Client: The target is methylmalonyl-CoA epimerase from Alphaproteobacteria: MGIDVKEIIKTDKIDHIGIVVPNIEKALEHYKNVFNKIGSKPIISETQNVKISFIKFSNITLELIEPISEKSPISNFLKKNPLGGMHHIGLEVDDLNNTYSDAKNNDLEPLSKPVKGYHGRDLFFLHPKKMMNTLFEILSKN

The starting nanobody, numbered sequentially along its chain, is: QVQLQESGGGLVQAGGSLRLSCAASGSISGFIGMGWYRQAPGKQREFVAISVAGQMLYAGSVKGRFTISRDNAKNTVYLQMNSLEPEDTAVYYCNVVDRSGSYWGQGTQVTVSA

Co-folded model of the target and the binder:
């Protein structure tokens, strides 16, 4: 490599796209009909106030999220988007702690320190104002 | 623009519990997250918990003892703090994240005596 281009966040992989839906069973049936893809059995997280399912493609995963109460972190998204929609993009990185430090030092405004998320992977989010109004979730490798 | 009103701090003995509240008002362009940070004397502000993107996320030092929750109708976030330790003594700040920025409360003091 003749030019040393230093990225702030080194990533080669979109891990998942989070999609908020008003009814996860109906969304799963619709995507089965449209794509012939069968999603995972929905899991209810009472502590997170959501129902979650995954549809795996060869290259990325769709994470379907339904809020199960007004206490859910994403209920306000559905109020503004009653039919659902794309909510966030998950990016995988090799070294999450170093990536966090680089993001913080380059004013990308992480919303937390790296912490353990729903499935046990460490993660943090970037403020969407720094990312063209797009919410990015930065995740460790499995 | 966005105004944050924290309440619920105070003095408590180790092992005790407190519940913090933070109500957001004013011009909120879109809710992304609501959470809590804390700052002990002489230390940098540190992350405690945040409700964002369908997840309730916790710093390792408070996980299992603290529970974040929210009432979206009231634009209010809560922090239930159980099994408090002297090391939890700090000013606790509410943080609200919307599409245009991050907003911080004035802080509420939590003091945990041995």
């Amino acid at each position: 490599m003749g030019i040393d281009v230093k990225e702030i966040i080194k990533t080669d992989k979109i891990d998942h796209i989070g999609i908020v839906v008003p009814n996860i069973e109906k969304a799963l049936e619709h995507y089965k009909n449209v794509f012939n893809k069968i999603g995972s059995k929905p899991i209810i997280s009472e502590t997170q106030n959501v129902k979650i399912s995954f549809i795996k493609f060869s290259n990325i995963t769709l994470e379907l999220i339904e809020p199960i109460s007004e206490k859910s972190p994403i209920s306000n998204f559905l109020k503004k988007n009653p039919l659902g929609g794309m909510h966030h993009i998950g990016l995988e990185v090799d070294d999450l702690n170093n990536t966090y430090s680089d993001a913080k030092n380059n004013d990308l405004e992480p919303l937390s320190k790296p912490v353990k998320g729903y499935h046990g992977r460490d993660l943090f989010f970037l403020h969407p104002k720094k990312m063209m109004n797009t919410l990015f979730e930065i995740l460790s490798k499995n | 623009q966005v105004q944050l009103q924290e309440s619920g701090g105070g003095l408590v003995q180790a092992g005790g519990s407190l519940r913090l509240s933070c109500a957001a008002s004013g011009s909120i362009s879109g809710f992304i997250g609501m959470g809590w940070y804390r700052q002990a004397p002489g230390k940098q502000r540190e992350f405690v918990a945040i409700s964002v993107a369908g997840q309730m996320l916790y710093a390792g030092s408070v996980k299992g003892r603290f529970t974040i929750s929210r009432d979206n109708a009231k634009n209010t976030v809560y922090l239930q703090m159980n099994s408090l330790e002297p090391e939890d003594t700090a000013v606790y700040y509410c943080n609200v994240v919307d599409r245009s920025g991050s907003y911080w409360g004035q802080g509420t003091q939590v003091t945990v005596s041995a």

Consultant: All the structures and binding outcomes here are computed predictions, and none is a measurement.

Client: The first candidate pairs A53→L in the binder's CDR2 with V97→M in CDR3. How does it fare?

Consultant: It ranks far lower than the start, with no reliable placement on the target. Originally, A53 rests against the target's F125, and V97 against its L111 and H127. Both swaps add bulk, so crowding is plausible, but either could be responsible.

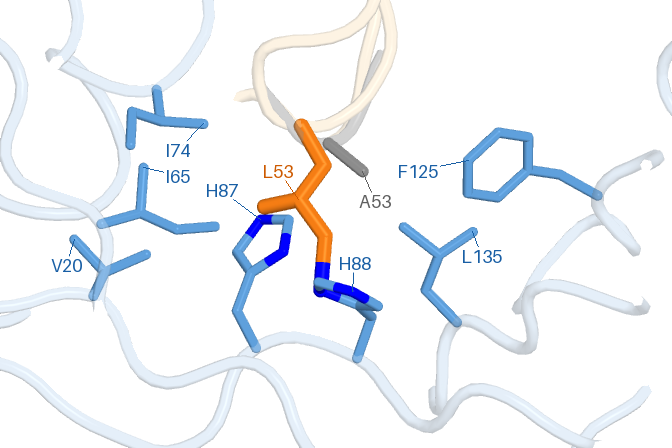
A53→L near target residues including H87, F125 and L135, with the old side chain gray, the new one orange and the target blue. The close-ups each come from a single predicted structure, whose polar contacts are dashed; the discussion ignores those that don't recur across predictions.

Client: What about S51→T in CDR2?

Consultant: The ranking hardly moves. Serine only grazes the target's P73, while threonine, with its extra methyl, sits against it. That small contact brings no evident benefit, and the start remains the best design so far.

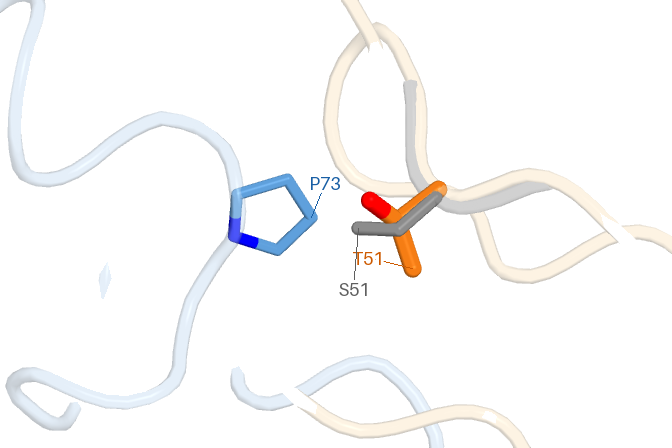
S51→T beside the target's P73.

Client: And Y58→F, also in CDR2?

Consultant: It ranks about level with the start and is not kept. Either ring merely brushes the target's V115, so the tyrosine hydroxyl appears dispensable. Nearby, binder S51 settles against the target's P73.

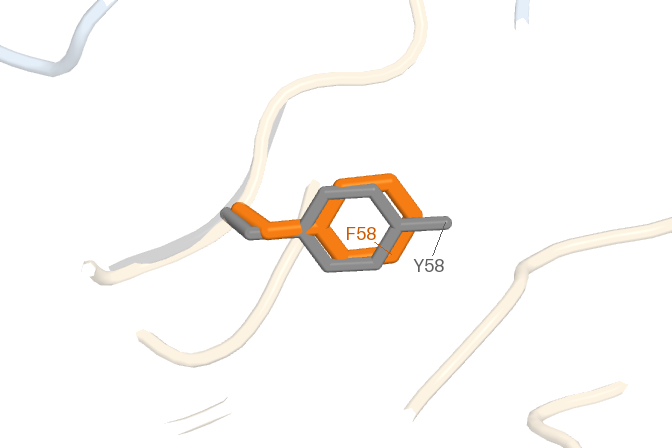
Y58→F, with no target residue close enough to be drawn.

Client: Suppose we combine I32→W in CDR1 with S100→Y in CDR3?

Consultant: That candidate ranks far lower, and its binding arrangement is uncertain. In the start, I32 lies against the target's P128 and L135, while S100 hardly reaches its K129. Tryptophan may be too large for the isoleucine's space, though the tyrosine could also be at fault.

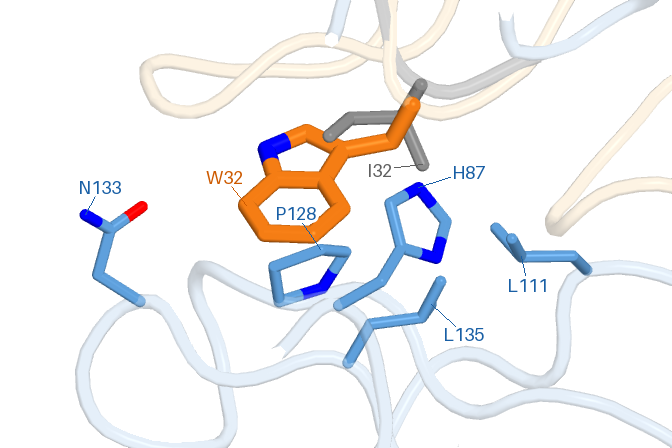
I32→W near target residues including L111, P128 and L135.

Client: How does Q55→H in CDR2 do alongside R99→Y in CDR3?

Consultant: The result is roughly a tie, so neither is adopted. Q55 touches the target's Y118 and hydrogen-bonds to that residue's backbone and to E137. Histidine gives up those bonds and lies against G117, Y118, H119 and F125. At binder position 99, tyrosine loses arginine's hydrogen bond to the target's N133 but contacts both N133 and P128. Binder F47 also reaches the target's K113. Gains and losses may cancel.

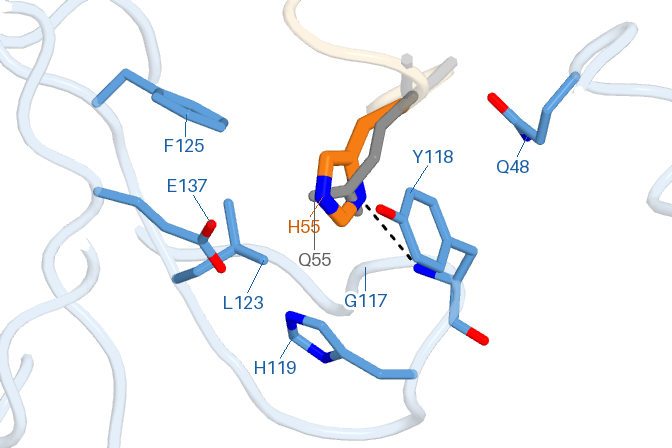
Q55→H among target residues including Y118, H119, F125 and E137.

Client: What if R99→Y comes with V52→I in CDR2?

Consultant: This ranks higher and becomes the best design so far. Binder I52 meets the target's F125 as valine did, but with a slightly larger hydrophobic side chain. Y99 again trades the hydrogen bond to N133 for contact with P128, and aromatic rings often sit well against proline. Both swaps go forward, though their separate contributions are unresolved.

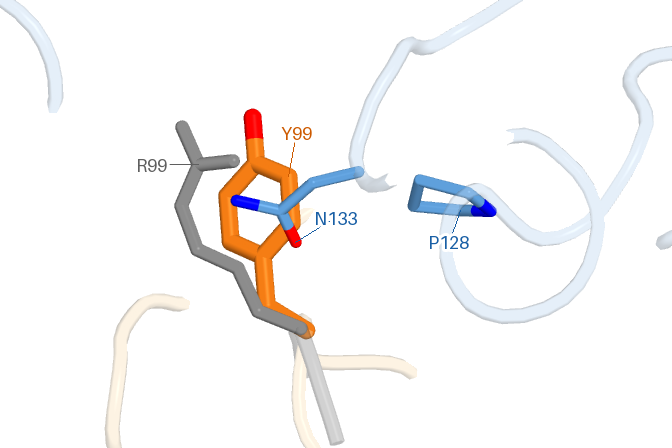
R99→Y beside the target's P128 and N133.

Client: Does Y58→F behave differently on this background?

Consultant: It again ranks about the same and is left out. The ring still only skims the target's V115, while the binder's framework residue N72 loses contact with the target's N76.

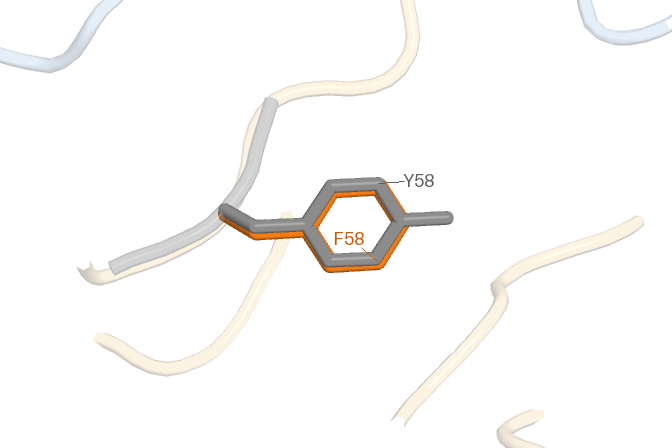
Y58→F, with no target residue within drawing range.

Client: What happens with L57→F in CDR2?

Consultant: The candidate falls far lower, with no dependable predicted binding position. L57 nestles among the target's V115, L123 and F125, and this swap is the only change. Phenylalanine is hydrophobic too, so the likely problem is shape: a broad, rigid ring may not fit where branched leucine does.

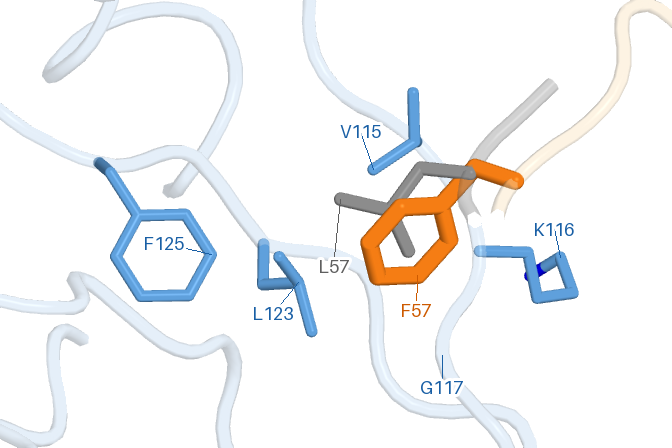
L57→F near target residues including V115, L123 and F125.

Client: And Y58→F together with G101→S in CDR3?

Consultant: The pair ranks higher, and both swaps enter the best design so far. F58 remains marginal to the target's V115, and S101 keeps glycine's backbone hydrogen bond to the target's H127. Binder Y99 gains a backbone-to-backbone hydrogen bond with the target's K129, while binder I32 loses contact with L135. Since Y58→F alone changed little, serine is the likelier contributor, perhaps by steadying the loop, but it is not tested alone.

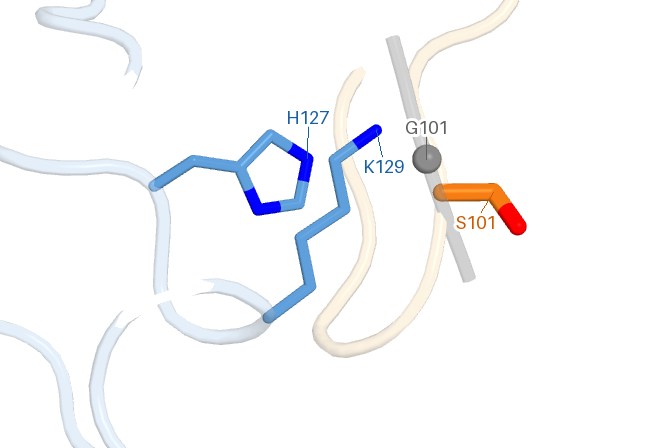
G101→S near the target's H127 and K129.

Client: Where do S29→L in CDR1 and G54→P in CDR2 land?

Consultant: About level with the best design so far, which stays unchanged. Leucine loses S29's hydrogen bond to the target's K80 and only brushes N76 and K80. G54 hardly engages the target, whereas proline reaches its I65, H88 and Y118. The neighbours adjust: binder A53 moves from F125 to P73 and I74, and binder Q55 gains L123 but loses its bond to E137. Binder N72 also leaves N76. New packing may be offset by the lost interactions.

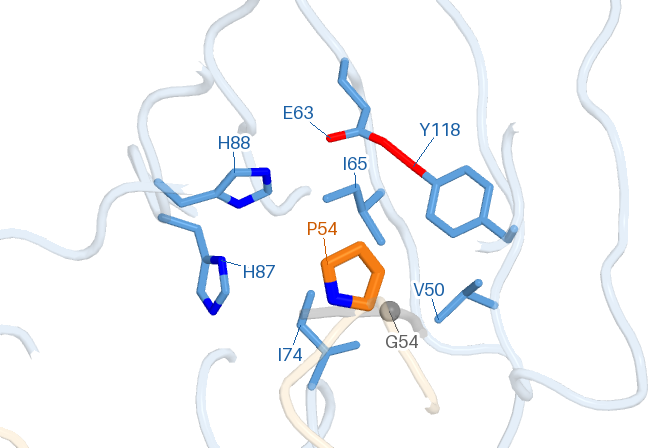
G54→P among target residues including I65, H88 and Y118.

Client: What does Q55→L do by itself?

Consultant: It ranks lower. Leucine contacts the target's L123 and F125 but gives up Y118 and the hydrogen bonds to its backbone and to E137. Hydrophobic contact apparently does not compensate here. Histidine lost those bonds too, in a candidate that held level, but it stayed against Y118 and came with another swap.

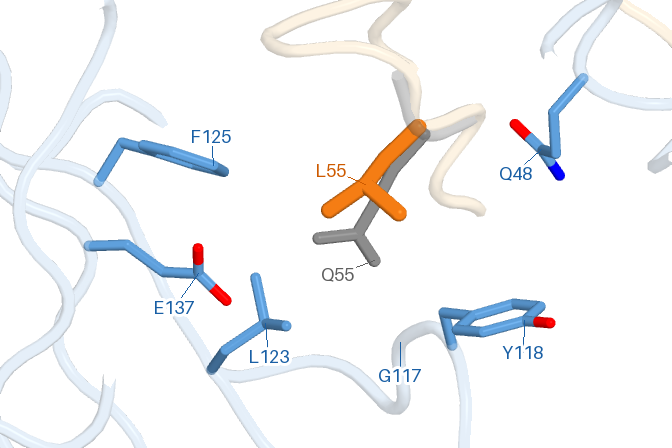
Q55→L near target residues including Y118, L123, F125 and E137.

Client: How about Y99→A?

Consultant: Lower in the ranking. Alanine preserves the backbone hydrogen bond with the target's K129 but no longer reaches P128 or N133. Elsewhere, binder M56 gains the target's T47, binder R70 loses a hydrogen bond to the P73 backbone, and binder N72 leaves N76. This single swap suggests the tyrosine side chain matters beyond what its backbone provides.

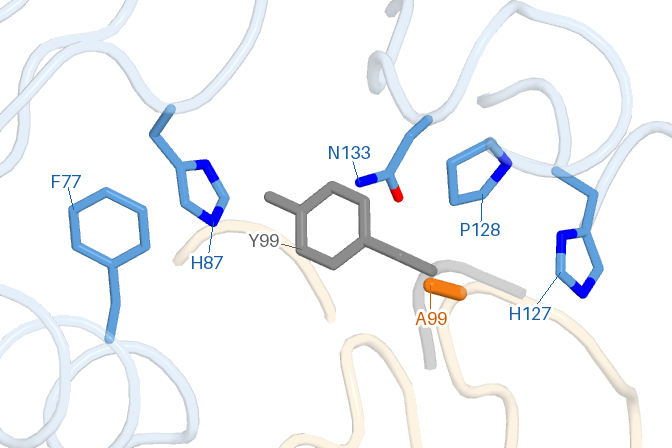
Y99→A near target residues including H127, P128 and N133.

Client: And the binder's I52→V combined with Y99→Q?

Consultant: That also ranks lower. Valine still meets the target's F125. Glutamine retains the contacts with P128 and N133 and the K129 bond, and even adds a hydrogen bond to the N133 backbone. Binder I32 regains L135 as well. The contacts do not explain the drop, and either swap could cause it, so I52 and Y99 stay.

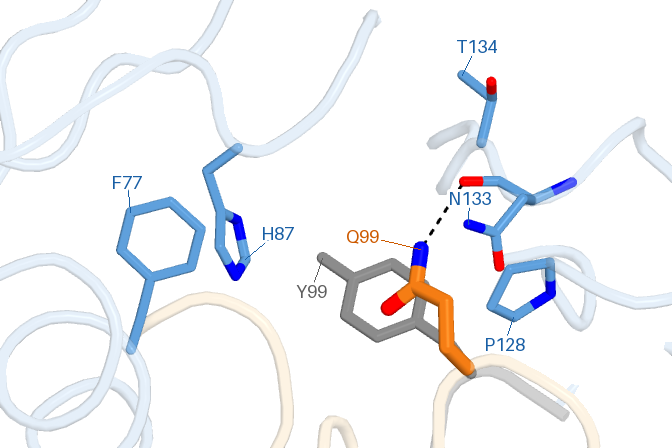
Y99→Q near target residues including P128, N133 and T134.

Client: What comes of G54→W?

Consultant: It ranks higher, giving a new best design so far. Glycine has only glancing contact with the target's Q48, V50, P73 and I74. Tryptophan lies against the target's Q48, V50, I52, E63, I65 and Y118, and hydrogen-bonds to E63. It appears to fill a vacant, partly hydrophobic pocket while offering its ring NH to an acidic residue. The gain comes despite binder R70 losing its bond to the P73 backbone.

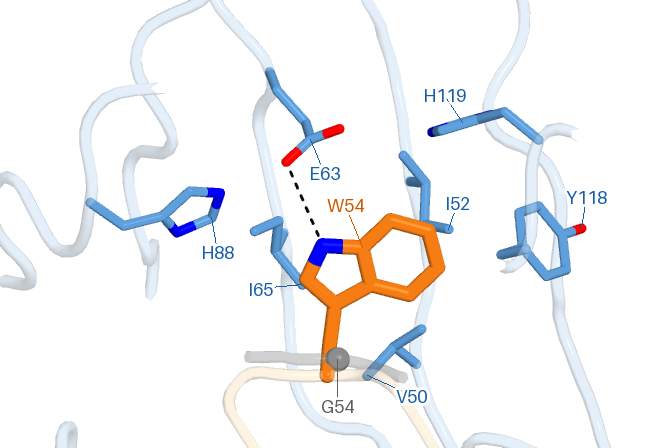
G54→W among target residues including V50, I52, E63, I65 and Y118.

Client: Does S100→A in CDR3 make a difference?

Consultant: It ranks essentially the same and is not retained. Both residues sit at the fringe of the target's H127 and K129, so the serine hydroxyl seems to contribute little.

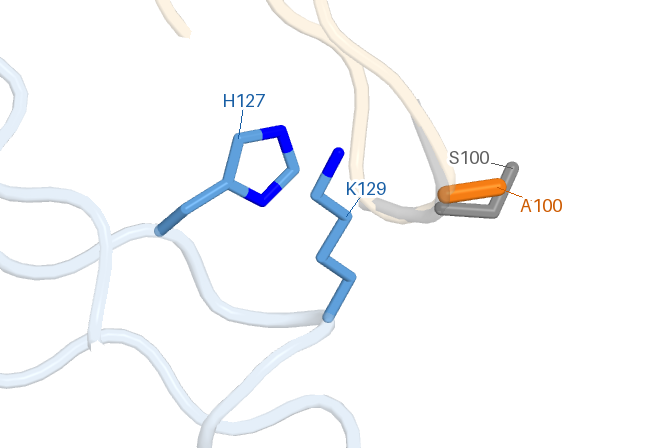
S100→A near the target's H127 and K129.

Client: How does W54→Y with S101→Y compare?

Consultant: The two designs rank about equally, so W54 and S101 remain. Y54 keeps the target's V50, I52, E63 and I65, including a hydrogen bond to E63, but loses Q48 and Y118. Y101 preserves the backbone bond to H127, and binder Q55 gains contact with the target's F125. Both tyrosines seem tolerated, although opposing effects could be hidden.

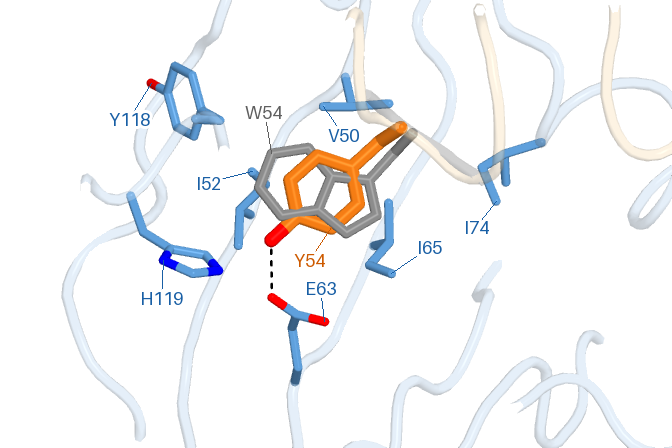
W54→Y among target residues including V50, I52, E63 and I65.

Client: Which design is best overall?

Consultant: The one carrying V52→I, G54→W, Y58→F, R99→Y and G101→S. It ranks far higher than the start, and its interface is predicted with confidence.

Its sequence is: QVQLQESGGGLVQAGGSLRLSCAASGSISGFIGMGWYRQAPGKQREFVAISIAWQMLFAGSVKGRFTISRDNAKNTVYLQMNSLEPEDTAVYYCNVVDYSSSYWGQGTQVTVSA

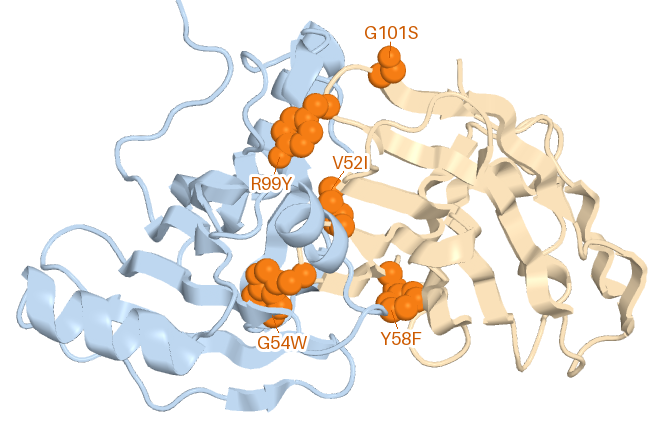
The whole final complex, with the target pale blue, the binder pale orange and the side chains that differ from the start as orange spheres.

Client: So what does this target want from a binder?

Consultant: The predictions favor a CDR2 that fills the pocket around the target's V50, I52, E63 and I65. Binder position 54 suits a large aromatic that can hydrogen-bond to E63: tryptophan, or possibly tyrosine. Binder I52, A53 and L57 cover the target's hydrophobic patch around F125 with aliphatic side chains, and glutamine at 55 bonds to the Y118 backbone.

In CDR3, they favor tyrosine at 99 against the target's P128 and N133, with backbone bonds from positions 99 and 101 to K129 and H127. Serine at 101 is the best-supported choice. Binder V97 contacts L111 and H127, and S102 bonds to E109. Framework residues Y37, F47, R70 and N72 extend the interface, though none is varied here. Positions 51, 58 and 100 seem indifferent to the conservative swaps tried.

The swaps to avoid are phenylalanine at 57, leucine at 55 and alanine at 99. The pairs A53→L with V97→M, I32→W with S100→Y, and I52→V with Y99→Q are also disfavored, without a single culprit identified. Overall, the predictions reward added bulk where there is room and suggest caution where a side chain already fits closely.